Substitutions in a minibinder against Phytomonas Pcc1

The target was the transcription factor Pcc1 from an unclassified Phytomonas: MSSCPSVSELGPHFECTIRLPTPDSVSANILFTILKYEQSLSGITKQVDLCQNDTTSSTVVIVLQGATMRSLRVAVNSTLEQAKLVLRTMRLYPPNTQQCEA

The starting design was a minibinder of 76 residues: MSREERIARAAELRRLLEEEAEKNKDKGILVHYTFISPRGLPPNVTAPFPYEYPEKYLNMVFEFVELIFELDEEAQ

Predicted starting complex, target first:
Amino acid sequence: MSSCPSVSELGPHFECTIRLPTPDSVSANILFTILKYEQSLSGITKQVDLCQNDTTSSTVVIVLQGATMRSLRVAVNSTLEQAKLVLRTMRLYPPNTQQCEA
Amino acid sequence: MSREERIARAAELRRLLEEEAEKNKDKGILVHYTFISPRGLPPNVTAPFPYEYPEKYLNMVFEFVELIFELDEEAQ
């Protein structure tokens, strides 16, 4: 057996993939940017991607990994609370409402 | 809690989560979760969840997922 350290380098982890479909690409980009650059919790791996479904809709995909379900639950809850805040703010202050008035 | 009781509770939680997802499928954003255990085994659990009330439904999602993982481990 070689001394390759990456055979199980991460070891067993619990993983949660969260898919947040959004109604438009502007909202999707804002949410993506905030979630991608938000600081990760200690011991949690976070990957945030933006998948375009068609020209008008996108999905923000968040992959979280943690060593335990307990730590994963904390990370999922934190991520969803941030997403809720961003989405709620955009519903109250839509980013393109004044531009679309024309 | 016995294995049979855990199966029954998981089924009830699934029913409640599916009911809520159906009620909310036309009300905007439903969040889809996929969970994978350390073994990478197939209880890849998906449960739609309205983002407006994530704490309320997140507790049900996690209880369901933990039950499924536990039951699946026992079946090994």

The site on the target combined a strand, Phe14 to Pro21, with a helical surface running from Met69 to Arg91. The binder's first strand paired with the target strand through backbone hydrogen bonds, while its second helix lay against target Met69, Arg73, Val76 and Asn77. All structures and binding changes here were computed predictions, and none was measured. Each candidate was made from the best design so far, the incumbent, and compared with it.

1. Glu55Gly removed the side chain of a binder loop residue that had no stable contact with the target. The predicted effect was positive, and this candidate became the incumbent. Gly55 only grazed target Asn77, but binder Phe49 now rested on target Leu80, and binder Glu52 gained a backbone hydrogen bond to target Lys84. Glycine's flexibility may have let the loop settle against the helix.

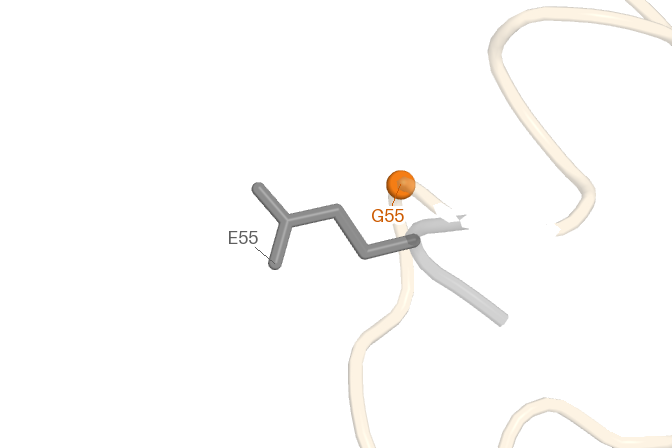
Glu55Gly is shown with the old side chain in gray and the new residue in orange; target residues, blue in the close-ups, are too distant to appear here. These views use one predicted model apiece and draw its polar contacts as dashes; the text goes by what most predictions agree on, which may be fewer bonds.

2. Thr34Leu changed a residue in the binder's first strand whose backbone paired with target Thr17. The candidate ranked lower. The pairing survived, but binder Glu52 lost its bond to target Lys84, and binder Pro54 left target Glu81. Threonine branches close to the backbone and favors strands, which may explain its advantage.

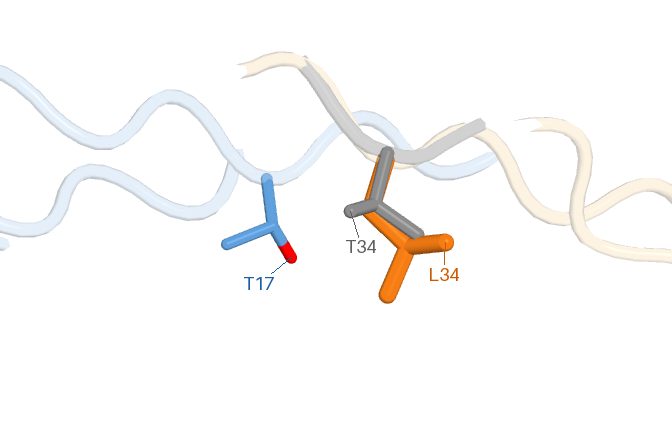
Thr34Leu is shown beside target Thr17.

3. Phe35Leu shrank a side chain on the same binder strand that lay against target Cys16 and Leu72. Predicted affinity fell. Leucine kept target Cys16 and reached Met69 but gave up Leu72, while binder Ile29 picked up target Leu20. The aromatic ring probably filled the space between the target's strand and helix more completely.

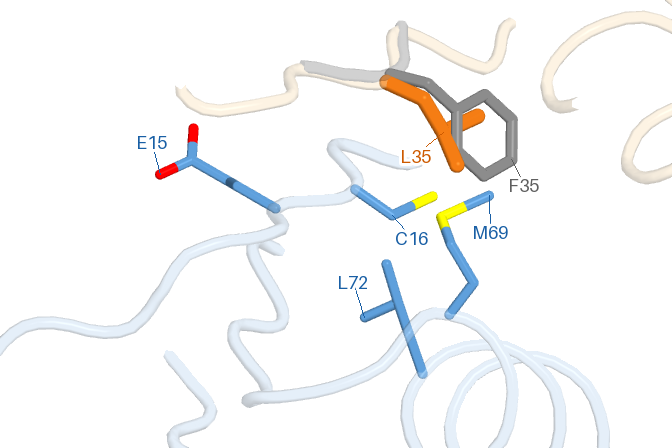
Phe35Leu is shown among target Glu15, Cys16, Met69 and Leu72.

4. Glu52Ala trimmed the binder loop residue that made a backbone hydrogen bond to target Lys84. The result was a predicted loss. Alanine held no lasting contact with the target. Although a backbone bond does not require a particular side chain, glutamate's negative charge may have helped keep the loop near this basic stretch of helix.

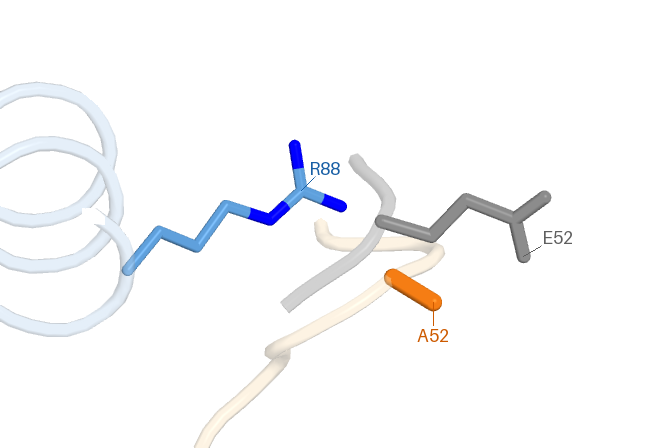
Glu52Ala is shown with target Arg88.

5. Leu30Met altered a position in the binder's first strand that only brushed target Arg19 and Pro21. The modelled interaction got weaker. Methionine brushed the same residues, so the local contacts did not explain the result. Elsewhere, binder His32, Glu52 and Pro54 lost their respective contacts with target Pro21, Lys84 and Glu81.

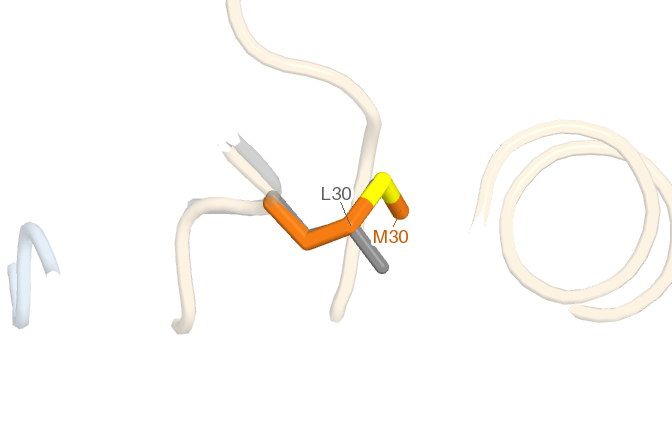
Leu30Met is shown with no target residue near enough to draw.

6. Phe49Ile replaced a ring in the binder's loop that nestled among target Leu20, Leu80, Ala83, Lys84 and Leu87. The predicted effect was negative. Isoleucine made no persistent contact with that patch, and other contacts shifted, with binder Ile29 leaving target Leu87. Being hydrophobic was apparently insufficient here without phenylalanine's reach and broad face.

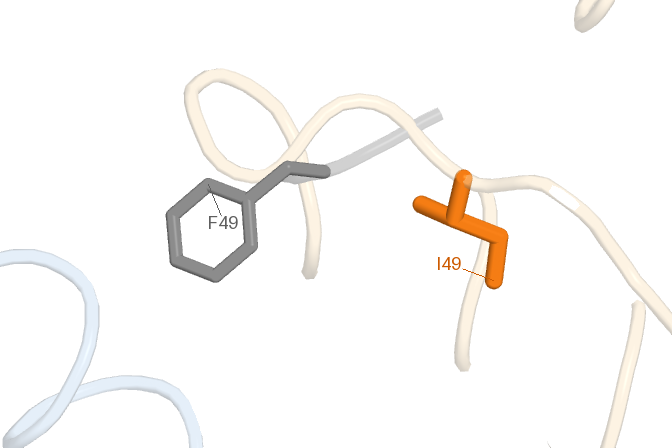
Phe49Ile is shown with the old binder laid onto the new pose and no target residue within drawing range.

7. Glu52Gln put a neutral amide of similar size at the binder loop position whose backbone bonded to target Lys84. This candidate ranked lower than the incumbent. Like alanine, glutamine lost the bond and made no steady contact; among other shifts, binder Phe49 left target Leu20. Together, the two substitutions suggested that charge mattered more than length here.

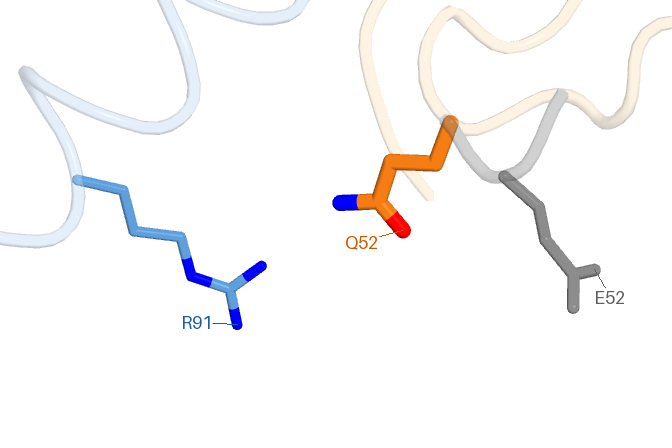
Glu52Gln is shown with target Arg91, the old binder superimposed on the new pose.

8. Ile36Thr made a residue in the binder's first strand smaller and more polar. Isoleucine had both paired with the backbone of target Glu15 and leaned against that residue. Predicted affinity fell. Threonine preserved the pairing but lost the packing, and the binder's His32 and Glu52 let go of target Pro21 and Lys84. Isoleucine's larger nonpolar surface probably covered the carbon portion of the glutamate better.

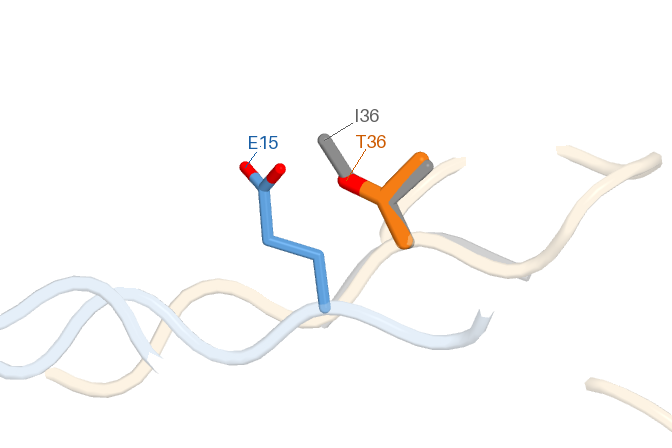
Ile36Thr is shown next to target Glu15.

9. His32Glu introduced an acid where the binder's strand paired with target Arg19 and rested on target Pro21. A predicted loss followed. Glutamate kept the backbone pairing, but it lost Pro21 and formed no salt bridge with the arginine. The histidine ring likely offered the proline a better surface than a carboxylate could.

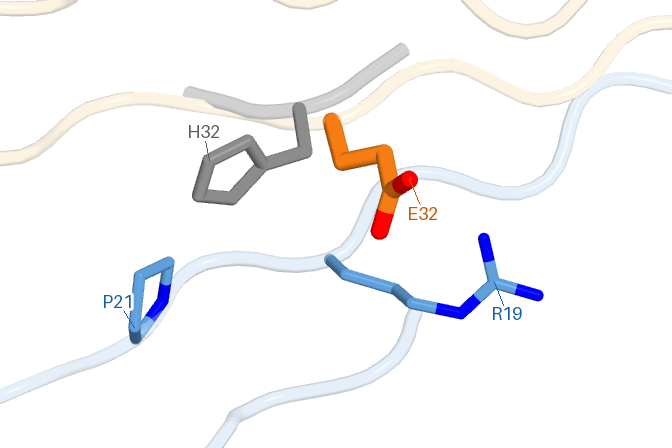
His32Glu is shown with target Arg19 and Pro21.

10. Ser37Asn enlarged a residue at the end of the binder's first strand that sat against target Phe14. The modelled interaction got much weaker. Asparagine merely skimmed target His13 and Phe14, and binder His32, Phe49 and Glu52 also lost contacts. The larger amide may have fitted poorly in a tight spot, disturbing how the rest of the binder sat.

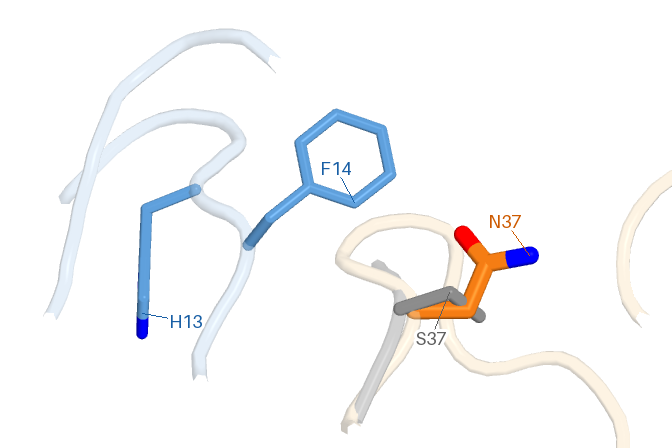
Ser37Asn is shown beside target His13 and Phe14.

11. Pro50Asn replaced a binder loop proline that lightly touched target Leu80 and Lys84. Predicted affinity rose, and the substitution joined Glu55Gly in the incumbent. Asparagine itself made no stable contact. However, binder Pro54 gained target Leu80 and Lys84, and binder Phe35 gained target Met69, although binder Phe49 left target Leu20. Releasing proline's constraint on the backbone may have let neighboring residues fit more closely.

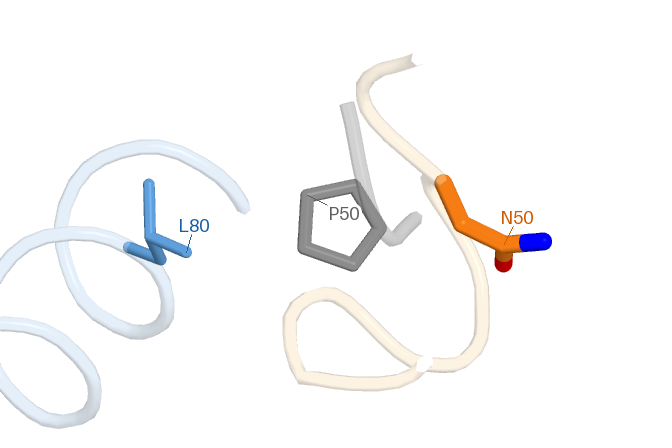
Pro50Asn is shown with target Leu80.

12. Tyr51Glu exchanged an aromatic residue for an acid where the binder's loop lay across target Leu87, Arg88 and Arg91. The predicted loss was large. Glutamate formed a salt bridge with Arg91 and a backbone hydrogen bond to Arg88, but tyrosine's packing disappeared, as did the contacts of binder Phe35 with target Met69 and binder Pro54 with target Leu80. The new polar bonds apparently could not replace a ring covering the leucine and the arginine stems.

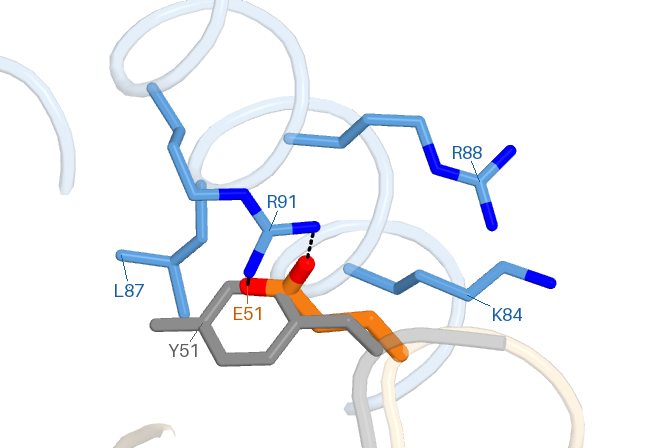
Tyr51Glu is shown among target Lys84, Leu87, Arg88 and Arg91.

13. Tyr51Ile placed a branched hydrocarbon at the same binder position, where tyrosine covered target Leu87, Arg88 and Arg91. The candidate ranked lower. Isoleucine retained Leu87 and Arg88 but missed Arg91. The penalty was milder than with glutamate, suggesting that nonpolar packing supplied part of tyrosine's value and that its reach supplied more.

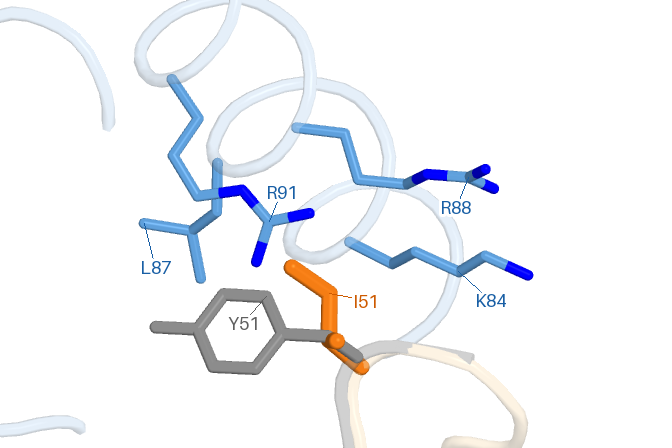
Tyr51Ile is shown with target Lys84, Leu87, Arg88 and Arg91.

14. Phe35Trp enlarged the ring on the binder's first strand that now touched target Cys16, Met69 and Leu72. Predicted affinity fell sharply. Tryptophan touched the same residues, but in the binder's second helix Asn59 lost its hydrogen bond to target Arg73, and Phe62 left target Met69. The extra bulk may have pushed that helix out of place. With leucine also disfavored, the space seemed sized for phenylalanine.

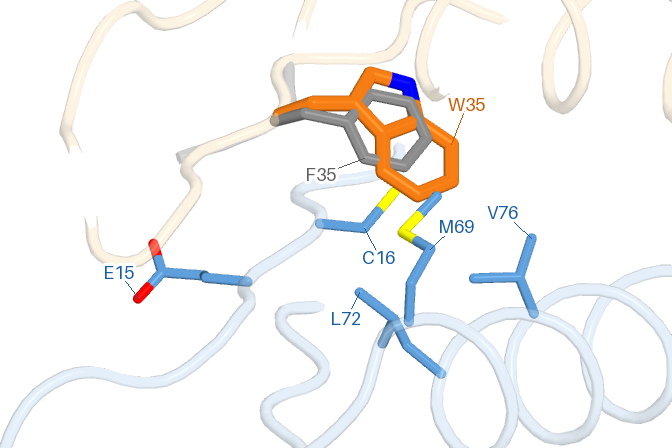
Phe35Trp is shown among target Glu15, Cys16, Met69, Leu72 and Val76.

15. Phe69Asn put a small polar residue in the binder's second helix, replacing a ring that rested on target Phe14 and Met69. The predicted effect was about neutral, and the incumbent stayed. Asparagine made only glancing contact with those residues, and binder Phe35 and Pro38 lost some packing. The ring's contacts seemingly contributed little overall, despite their hydrophobic character.

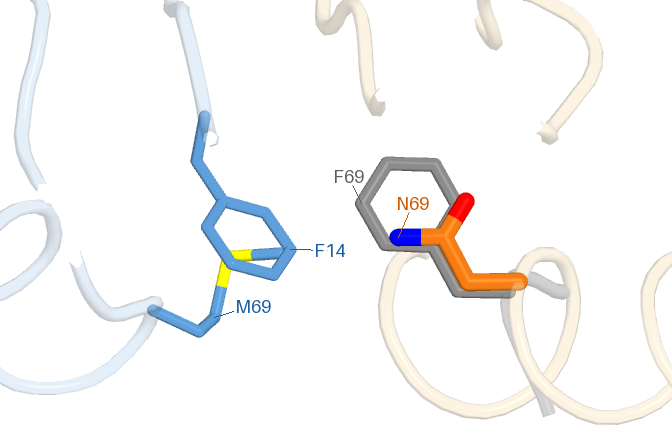
Binder Phe69Asn is shown beside target Phe14 and Met69.

16. Ile29Thr brought a hydroxyl into the loop just before the binder's first strand, where isoleucine touched target Pro21 and Leu87. The predicted effect was strongly negative. Threonine kept only Pro21, and binder Pro54 came away from target Leu80 and Glu81. A shorter, more polar side chain probably suited this hydrophobic meeting of strand and helix poorly.

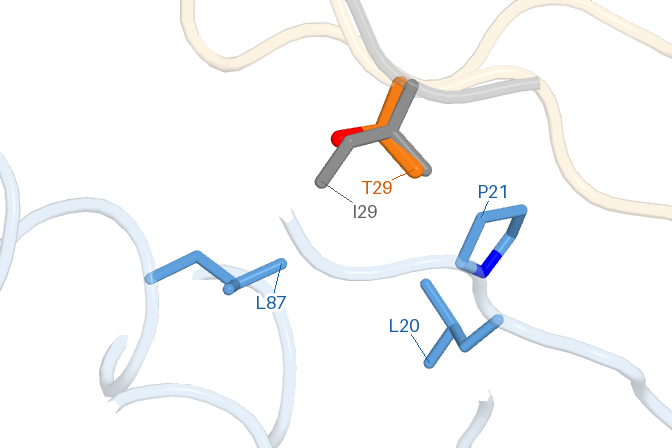
Ile29Thr is shown with target Leu20, Pro21 and Leu87.

17. Ile29Met put a longer, flexible nonpolar chain in place of the binder isoleucine that met target Pro21 and Leu87. Predicted affinity was essentially unchanged, so isoleucine was retained. Methionine lay against target Leu20, Pro21 and Thr22. Since it too lost Leu87, the position seemed to need enough hydrophobic packing more than that particular partner.

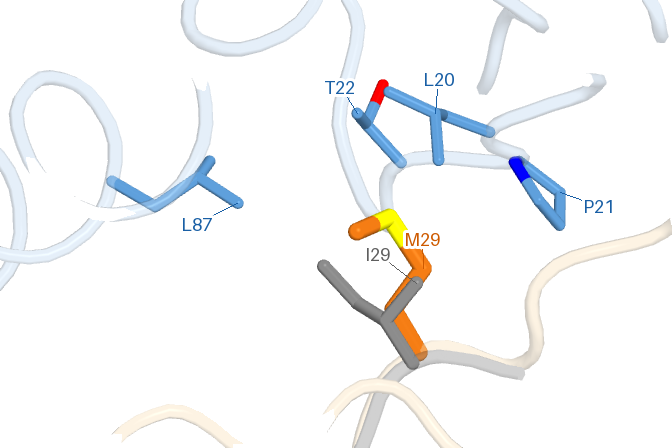
Ile29Met is shown among target Leu20, Pro21, Thr22 and Leu87.

18. Pro43Val changed a residue in the binder's second strand that had no sustained contact with the target. The modelled interaction got stronger, and the candidate became the incumbent. Valine also stayed clear of the target, while binder His32 and Ser37 lost packing against target Arg19 and Phe14, so the contacts did not explain the gain. Valine favors strands and restores a backbone hydrogen bond donor, which may have steadied the binder's own fold.

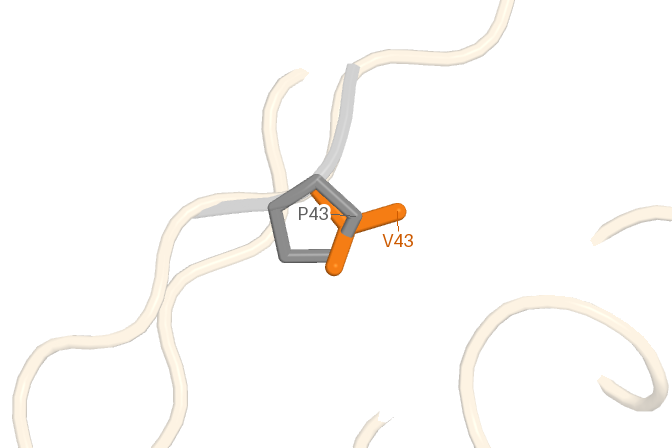
Pro43Val is shown with no target residue close enough to appear.

The best design overall carried Pro43Val, Pro50Asn and Glu55Gly. It ranked far higher than the start, and its interface was predicted with confidence.

Its sequence was: MSREERIARAAELRRLLEEEAEKNKDKGILVHYTFISPRGLPVNVTAPFNYEYPGKYLNMVFEFVELIFELDEEAQ

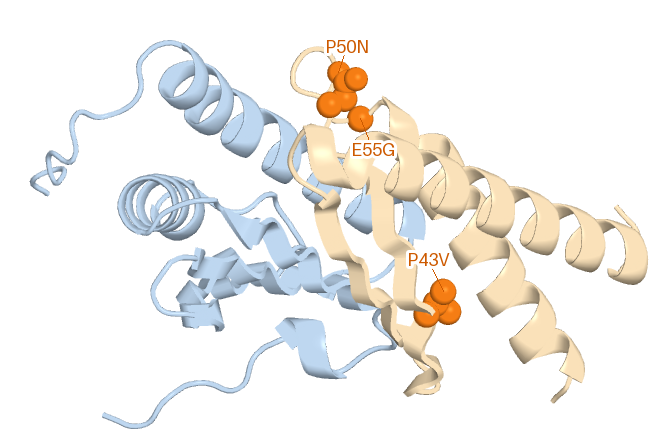
The whole final complex is shown with the target in pale blue, the binder in pale orange and the side chains that differ from the start as orange spheres.

The predictions favored a binder that paired its strand with the target's and covered the adjoining helical surface with well-fitted hydrophobic side chains. Binder His32, Thr34 and Ile36 supplied the backbone pairing with target Arg19, Thr17 and Glu15. Their side chains mattered too, with a ring preferred at 32, threonine over leucine at 34 and a branched nonpolar residue at 36. In the binder's second helix, Leu58 and Phe62 packed around target Val76, and Asn59 bonded to target Arg73, although these positions were never varied.

Elsewhere on the binder, the predictions favored phenylalanine at 35 for target Cys16, Met69 and Leu72, phenylalanine at 49 for the patch from target Leu80 to Leu87, and tyrosine at 51 for target Leu87 and Arg91. They also favored a sizeable nonpolar residue at 29, a small serine at 37 and an acid at 52, while 69 tolerated a polar replacement.

The changes to avoid most, by these predictions, were added bulk at binder positions 35 and 37, a small polar residue at 29, and trading the ring at 51 for a salt bridge. Every predicted gain came from a position with little or no target contact, where a change in backbone preference probably helped present the side chains that carried the interface.